User: The target is an ABC transporter ATPase.

Target sequence: MREIKGHIINPTNDALSLVAMDEKGQGNANHHYQVTHDNSTLVDVRFQNGPINEHGVNGLTNEVLLEIVADRLRGFQDGEYRCKENACALTHIEEAQHWLQQRTIERMRRGVEGTHKK

Starting minibinder: NPLEAYVRVIRSFIAYWSERARDSQAAVDAGRSVPHDRDKLSLYGGLLRWYRRELAQAEADLREYLAQ

Computed backbone of the complex, before any changes:
């Protein structure tokens, strides 16, 4: 188990414990995280582990988490929490979403450029 | 067919960013914008231009493939 502390930036986040629950696996990444408060698990996060064509859908993705955060920030920008900092944060998240889309495009482009490529 | 899948994915990305652009423009038009919001419109414009160019190329390739 590995404790992660990058979220410790204010009193609310300071109260949350983030832990990578597993050892690093495919892609040199962890696939299981927990967020706890007062010894209670608030969130149990499991990532897609292995190719879908071999293991089926068995977890979520970075793209899903980015969309969740983007959607929440859009809600803030439609209400009383609207501010420049949230607008900027949302833009940078959308830029990250764009680059993950580009990664998908590049992978698929390689597949259509050669019928025998993997 | 991988080329058909490729075209479909590009179209879905265009639809996604088009909706983001429409929503952002509506907020600006309604006076709900904050200082950074016009930079967001510029971002969406650039993304859409790139994906539309890629779509045109992919659709041309698909037409050529289907004509064989």
């Amino acid at each position: 188990m590995r404790e992660i502390k990058g979220h410790i930036i204010n009193p609310t986040n300071d109260a949350l414990s983030l832990v990578a629950m597993d050892e690093k696996g495919q892609g040199n990444a962890n696939h299981h995280y927990q967020v706890t408060h007062d010894n209670s698990t608030l969130v149990d996060v499991r990532f897609q582990n292995g190719p879908i064509n071999e293991h089926g859908v068995n977890g979520l993705t970075n793209e899903v988490l980015l969309e969740i955060v983007a959607d929440r920030l859009r809600g803030f920008q439609d209400g009383e929490y609207r501010c420049k900092e949230n607008a900027c944060a949302l833009t940078h998240i959308e830029e990250a979403q764009h680059w993950l889309q580009q990664r998908t495009i590049e992978r698929m482009r390689r597949g259509v450029e050669g019928t025998h490529k993997k | 067919n991988p080329l058909e899948a490729y075209v479909r994915v590009i179209r879905s990305f265009i639809a996604y960013w088009s909706e983001r652009a429409r929503d952002s423009q509506a907020a600006v038009d309604a006076g709900r914008s904050v200082p950074h919001d016009r930079d967001k419109l510029s971002l969406y414009g650039g993304l859409l231009r790139w994906y539309r160019r890629e779509l045109a190329q992919a659709e041309a390739d698909l037409r050529e493939y289907l004509a064989q």

Every structure and effect discussed here is predicted, and none is measured. What does the binder mutation F13Y do?

Reply: F13Y is predicted to be tolerated, with no clear change, so the starting design remains the parent. On the binder's first helix, either ring rests against the target's Gln101 and Ile105, and the added hydroxyl finds no partner.

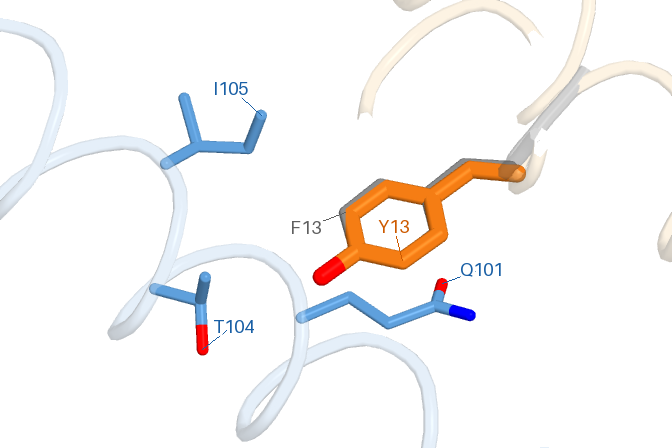
F13Y near target Gln101, Thr104 and Ile105, with the old side chain gray, the new one orange and target residues blue. Throughout, dashed lines are the polar contacts of just the one model drawn; a bond that most other predictions lack is treated as absent in the text.

User: What about Y16R, on the same helix?

Reply: The modelled interface deteriorates sharply with Y16R. The parent's Tyr16 lies against target Glu67 and hydrogen-bonds to Glu67, Arg74 and Gln97. Arginine may disrupt this network and repel Arg74, but the design cannot be placed reliably, so its contacts are unknown.

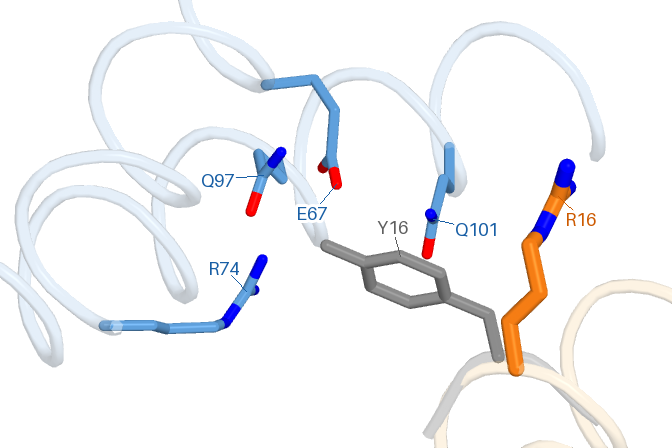
Y16R with target Glu67, Arg74, Gln97 and Gln101.

User: And Y6L?

Reply: The Y6L design is predicted to bind much more tightly and becomes the parent. Early in the first helix, Leu6 keeps tyrosine's contacts with target Ile105, Met108 and Arg109 but gives up Val112. Elsewhere, binder Lys40 reaches target Leu90, while binder Trp50 gains packing with His98 and a hydrogen bond to Gln102. A smaller hydrophobic side chain may let both helices settle better.

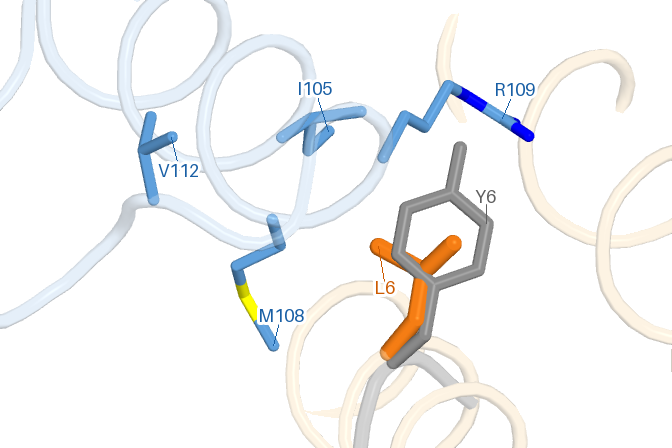
Y6L beside target Ile105, Met108, Arg109 and Val112.

User: How does F13S fare?

Reply: F13S is predicted to be severely damaging. Serine hydrogen-bonds to target Gln101 but loses the ring's packing against Gln101 and Ile105. That lost cover probably outweighs both this bond and a new backbone hydrogen bond between binder Glu54 and target Arg109.

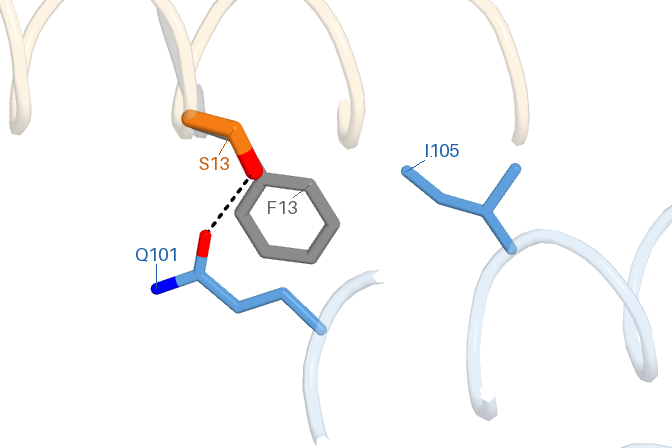
F13S with target Gln101 and Ile105.

User: What happens with D37H, on the second helix?

Reply: The modelled interface improves, and D37H joins Y6L in the parent. Asp37 only grazes target Ala87, whereas His37 hydrogen-bonds to target Asp78. The neighboring binder loop changes partners: Arg32 meets Asp78, and Ser33 bonds to the backbone of target Gln77. Binder Arg32 and Val34 lose contacts with target Arg82, and binder His36 leaves Ala87. Removing a negative charge near Asp78 may favor this arrangement.

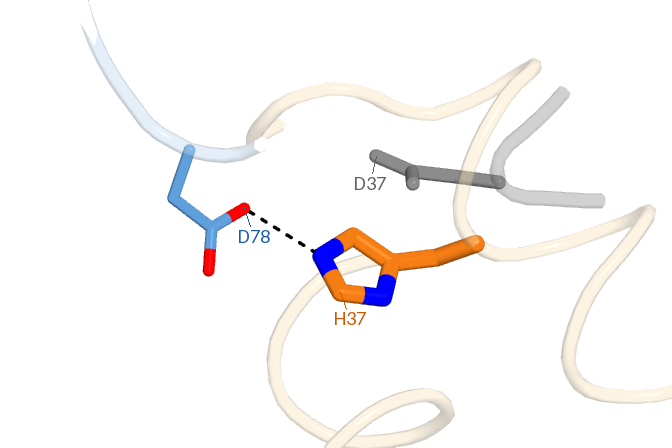
D37H near target Asp78, with the old binder laid onto the new pose.

User: What does F13H do?

Reply: With F13H, the design is predicted to bind far more weakly. Histidine still touches target Gln101 and Ile105 but misses Thr104, which this parent's Phe13 reaches. A smaller, more polar ring seems a poor match for this patch.

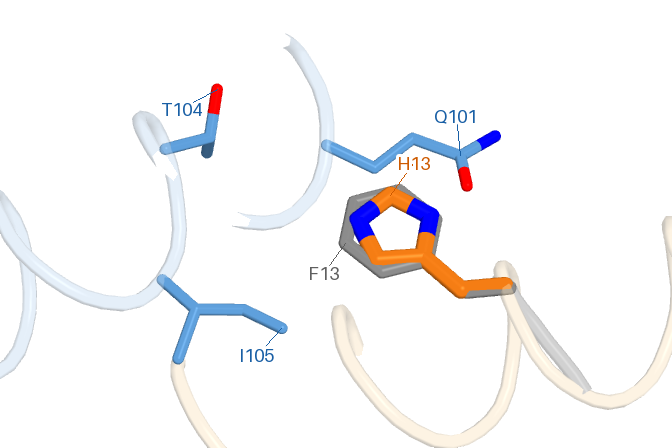
F13H beside target Gln101, Thr104 and Ile105.

User: And L47K?

Reply: L47K leaves the modelled interface about as good as before and is not kept. Like leucine, this second-helix lysine leans on target His98, and it adds a salt bridge to Glu95. The cost of stripping water from the charges may cancel that gain.

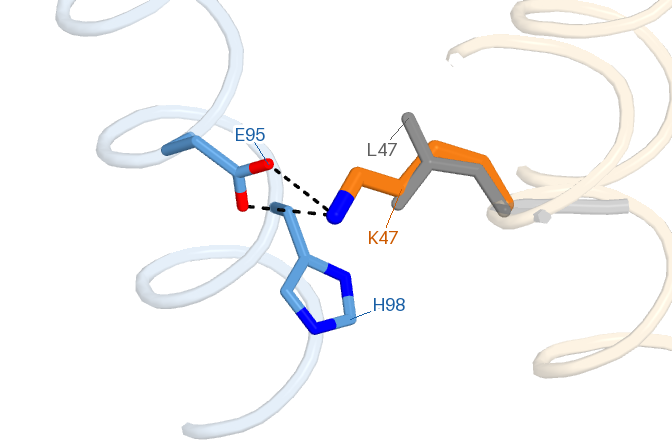
L47K with target Glu95 and His98.

User: What about Y51L, a turn further along?

Reply: Y51L is predicted to be damaging. Tyr51 hydrogen-bonds to target His98 and Gln101 and presses against His98 and Ile105. Leucine, shorter and without a hydroxyl, merely brushes Gln101 and Ile105, suggesting that this position needs tyrosine's reach, its bonding or both.

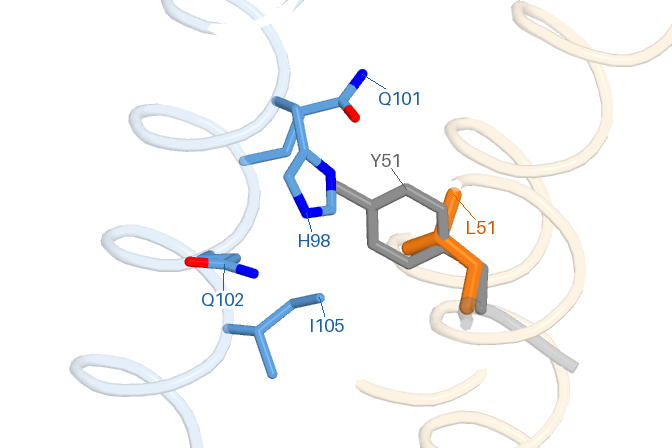
Y51L among target His98, Gln101, Gln102 and Ile105.

User: How does Y16Q compare with the parent?

Reply: The Y16Q design is predicted to bind more weakly. Glutamine bonds to target Gln101 in place of tyrosine's partners Glu67, Arg74 and Gln97. Binder Arg20 picks up a salt bridge to Glu67, apparently too little to replace that network.

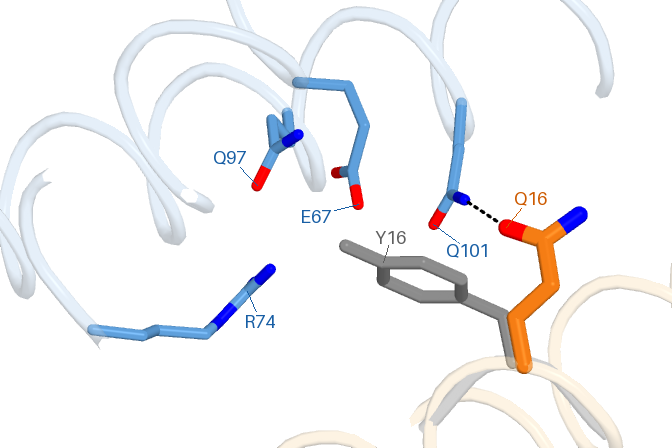
Y16Q with target Glu67, Arg74, Gln97 and Gln101.

User: What is the effect of L43Y?

Reply: L43Y is predicted to be tolerated, and the parent stays. On the second helix, Leu43 touches target Glu94. Tyrosine also reaches Thr91 and Glu95, hydrogen-bonding to the latter, while binder Lys40 loses target Leu90. The added contacts bring no evident net benefit.

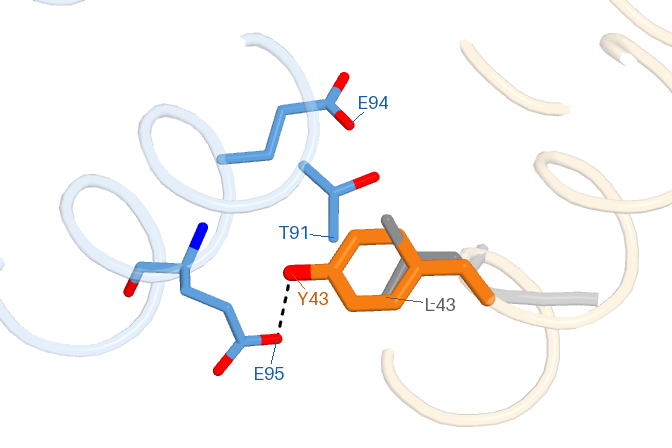
L43Y beside target Thr91, Glu94 and Glu95.

User: And I10L, on the first helix?

Reply: The modelled interface deteriorates with I10L. Both isomers touch target Ile105, but binder Leu6, Phe13 and Tyr51 lose their packing with target Arg109, Thr104 and Ile105, respectively. Isoleucine's branching close to the backbone may help seat these neighbors.

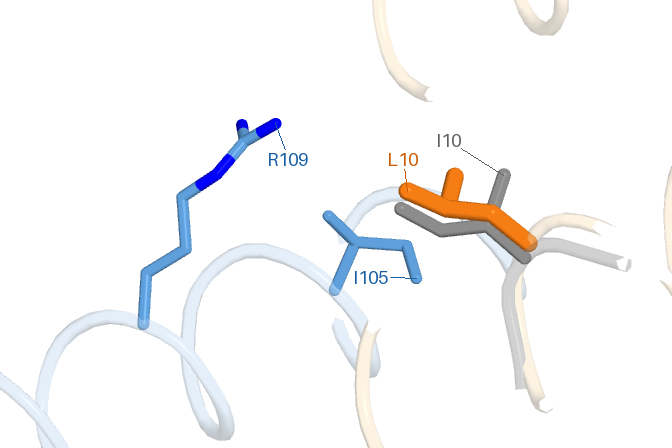
I10L near target Ile105 and Arg109.

User: What does E54A do?

Reply: E54A is predicted to weaken binding. On the second helix, Glu54 forms a salt bridge with target Arg109, hydrogen-bonds to Gln102 and rests on Ile105. Alanine only skims Arg109. Losing those interactions probably costs more than is gained by easing repulsion from target Glu106.

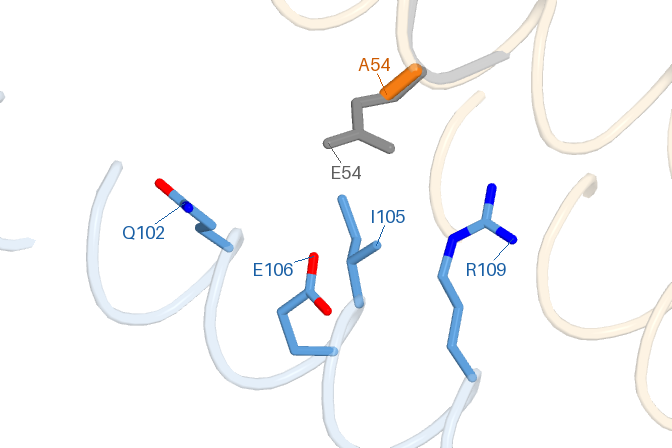
E54A among target Gln102, Ile105, Glu106 and Arg109.

User: How about I10M?

Reply: I10M is predicted to be damaging. Methionine preserves the contact with target Ile105, yet binder Leu6 and Phe13 again lose target Arg109 and Thr104, and binder Glu54 loses its bond to Gln102. Hydrophobicity alone appears insufficient without isoleucine's shape.

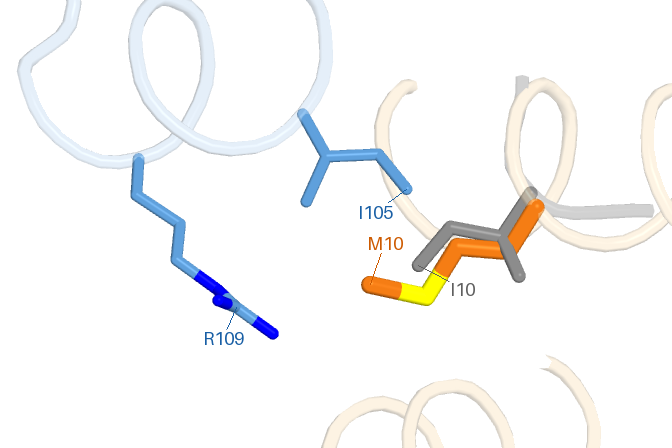
I10M with target Ile105 and Arg109.

User: What happens with H36Y?

Reply: The modelled interface holds steady with H36Y, which is not carried forward. Near the start of the second helix, tyrosine keeps histidine's contact with target Gln77 and adds Ala87, while binder Arg32 loses its packing with target Asp78. There seems to be room for the larger ring, but little reward.

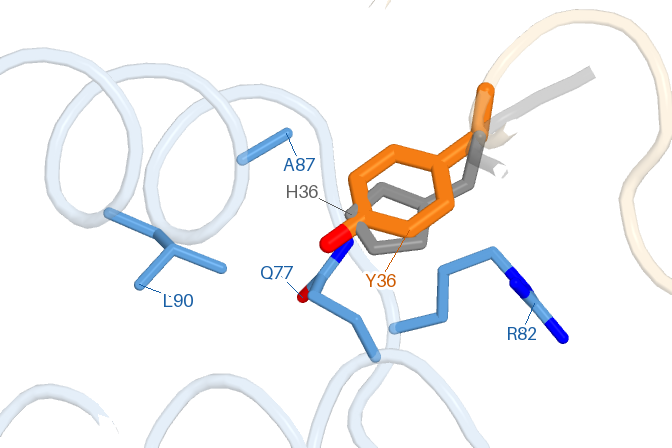
H36Y near target Gln77, Arg82, Ala87 and Leu90.

User: And F13P?

Reply: The F13P design is predicted to bind more weakly. Proline retains target Gln101 but loses Thr104 and Ile105, and binder Leu6 comes away from target Ile105 and Met108. Besides removing the aromatic ring, proline may distort the helix, since it lacks a backbone amide hydrogen.

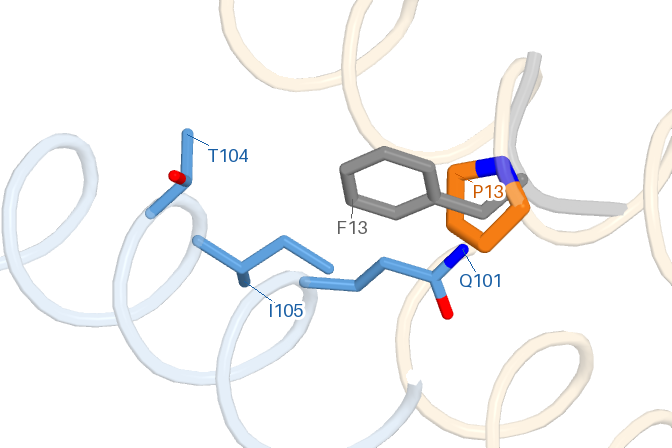
F13P beside target Gln101, Thr104 and Ile105.

User: How does I10Q fare?

Reply: With I10Q, the modelled interface deteriorates greatly. Glutamine still meets target Ile105, but binder Lys40 and Trp50 lose target Leu90 and Trp99, and binder Glu54 no longer bonds to Gln102. Placing a polar amide against a hydrophobic side chain probably compounds the change in shape.

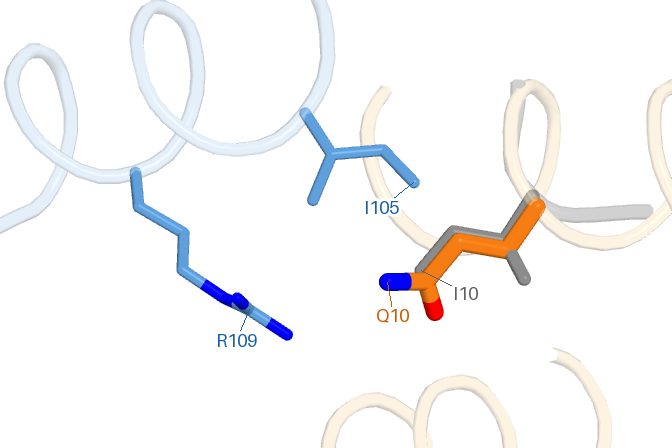
I10Q near target Ile105 and Arg109.

User: Which design is best overall?

Reply: The design carrying Y6L and D37H, which has a confidently modelled interface and is predicted to bind much more tightly than the start.

Its sequence: NPLEALVRVIRSFIAYWSERARDSQAAVDAGRSVPHHRDKLSLYGGLLRWYRRELAQAEADLREYLAQ

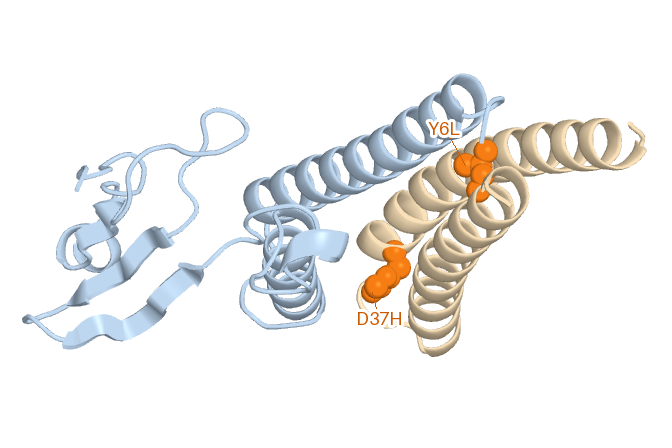
The final complex, with the target pale blue, the binder pale orange and the Y6L and D37H side chains as orange spheres.

User: What does this target want from a binder?

Reply: The predictions favor well-fitted hydrophobic side chains on the binder's first helix, gathered around target Ile105: leucine at 6, isoleucine at 10 and phenylalanine or tyrosine at 13. They also favor Tyr16, whose hydrogen bonds link target Glu67, Arg74 and Gln97.

On the second helix, they favor side chains that can hydrogen-bond: His37 facing target Asp78, Tyr51 bridging target His98 and Gln101, and Glu54 pairing with target Arg109. Binder positions 36, 43 and 47 accept the mutations tried without benefiting.

The predictions argue against serine, histidine or proline at 13, arginine or glutamine at 16, and the shorter, nonpolar replacements at 51 and 54. At 10 they disfavor glutamine most, but even leucine and methionine fall short of isoleucine.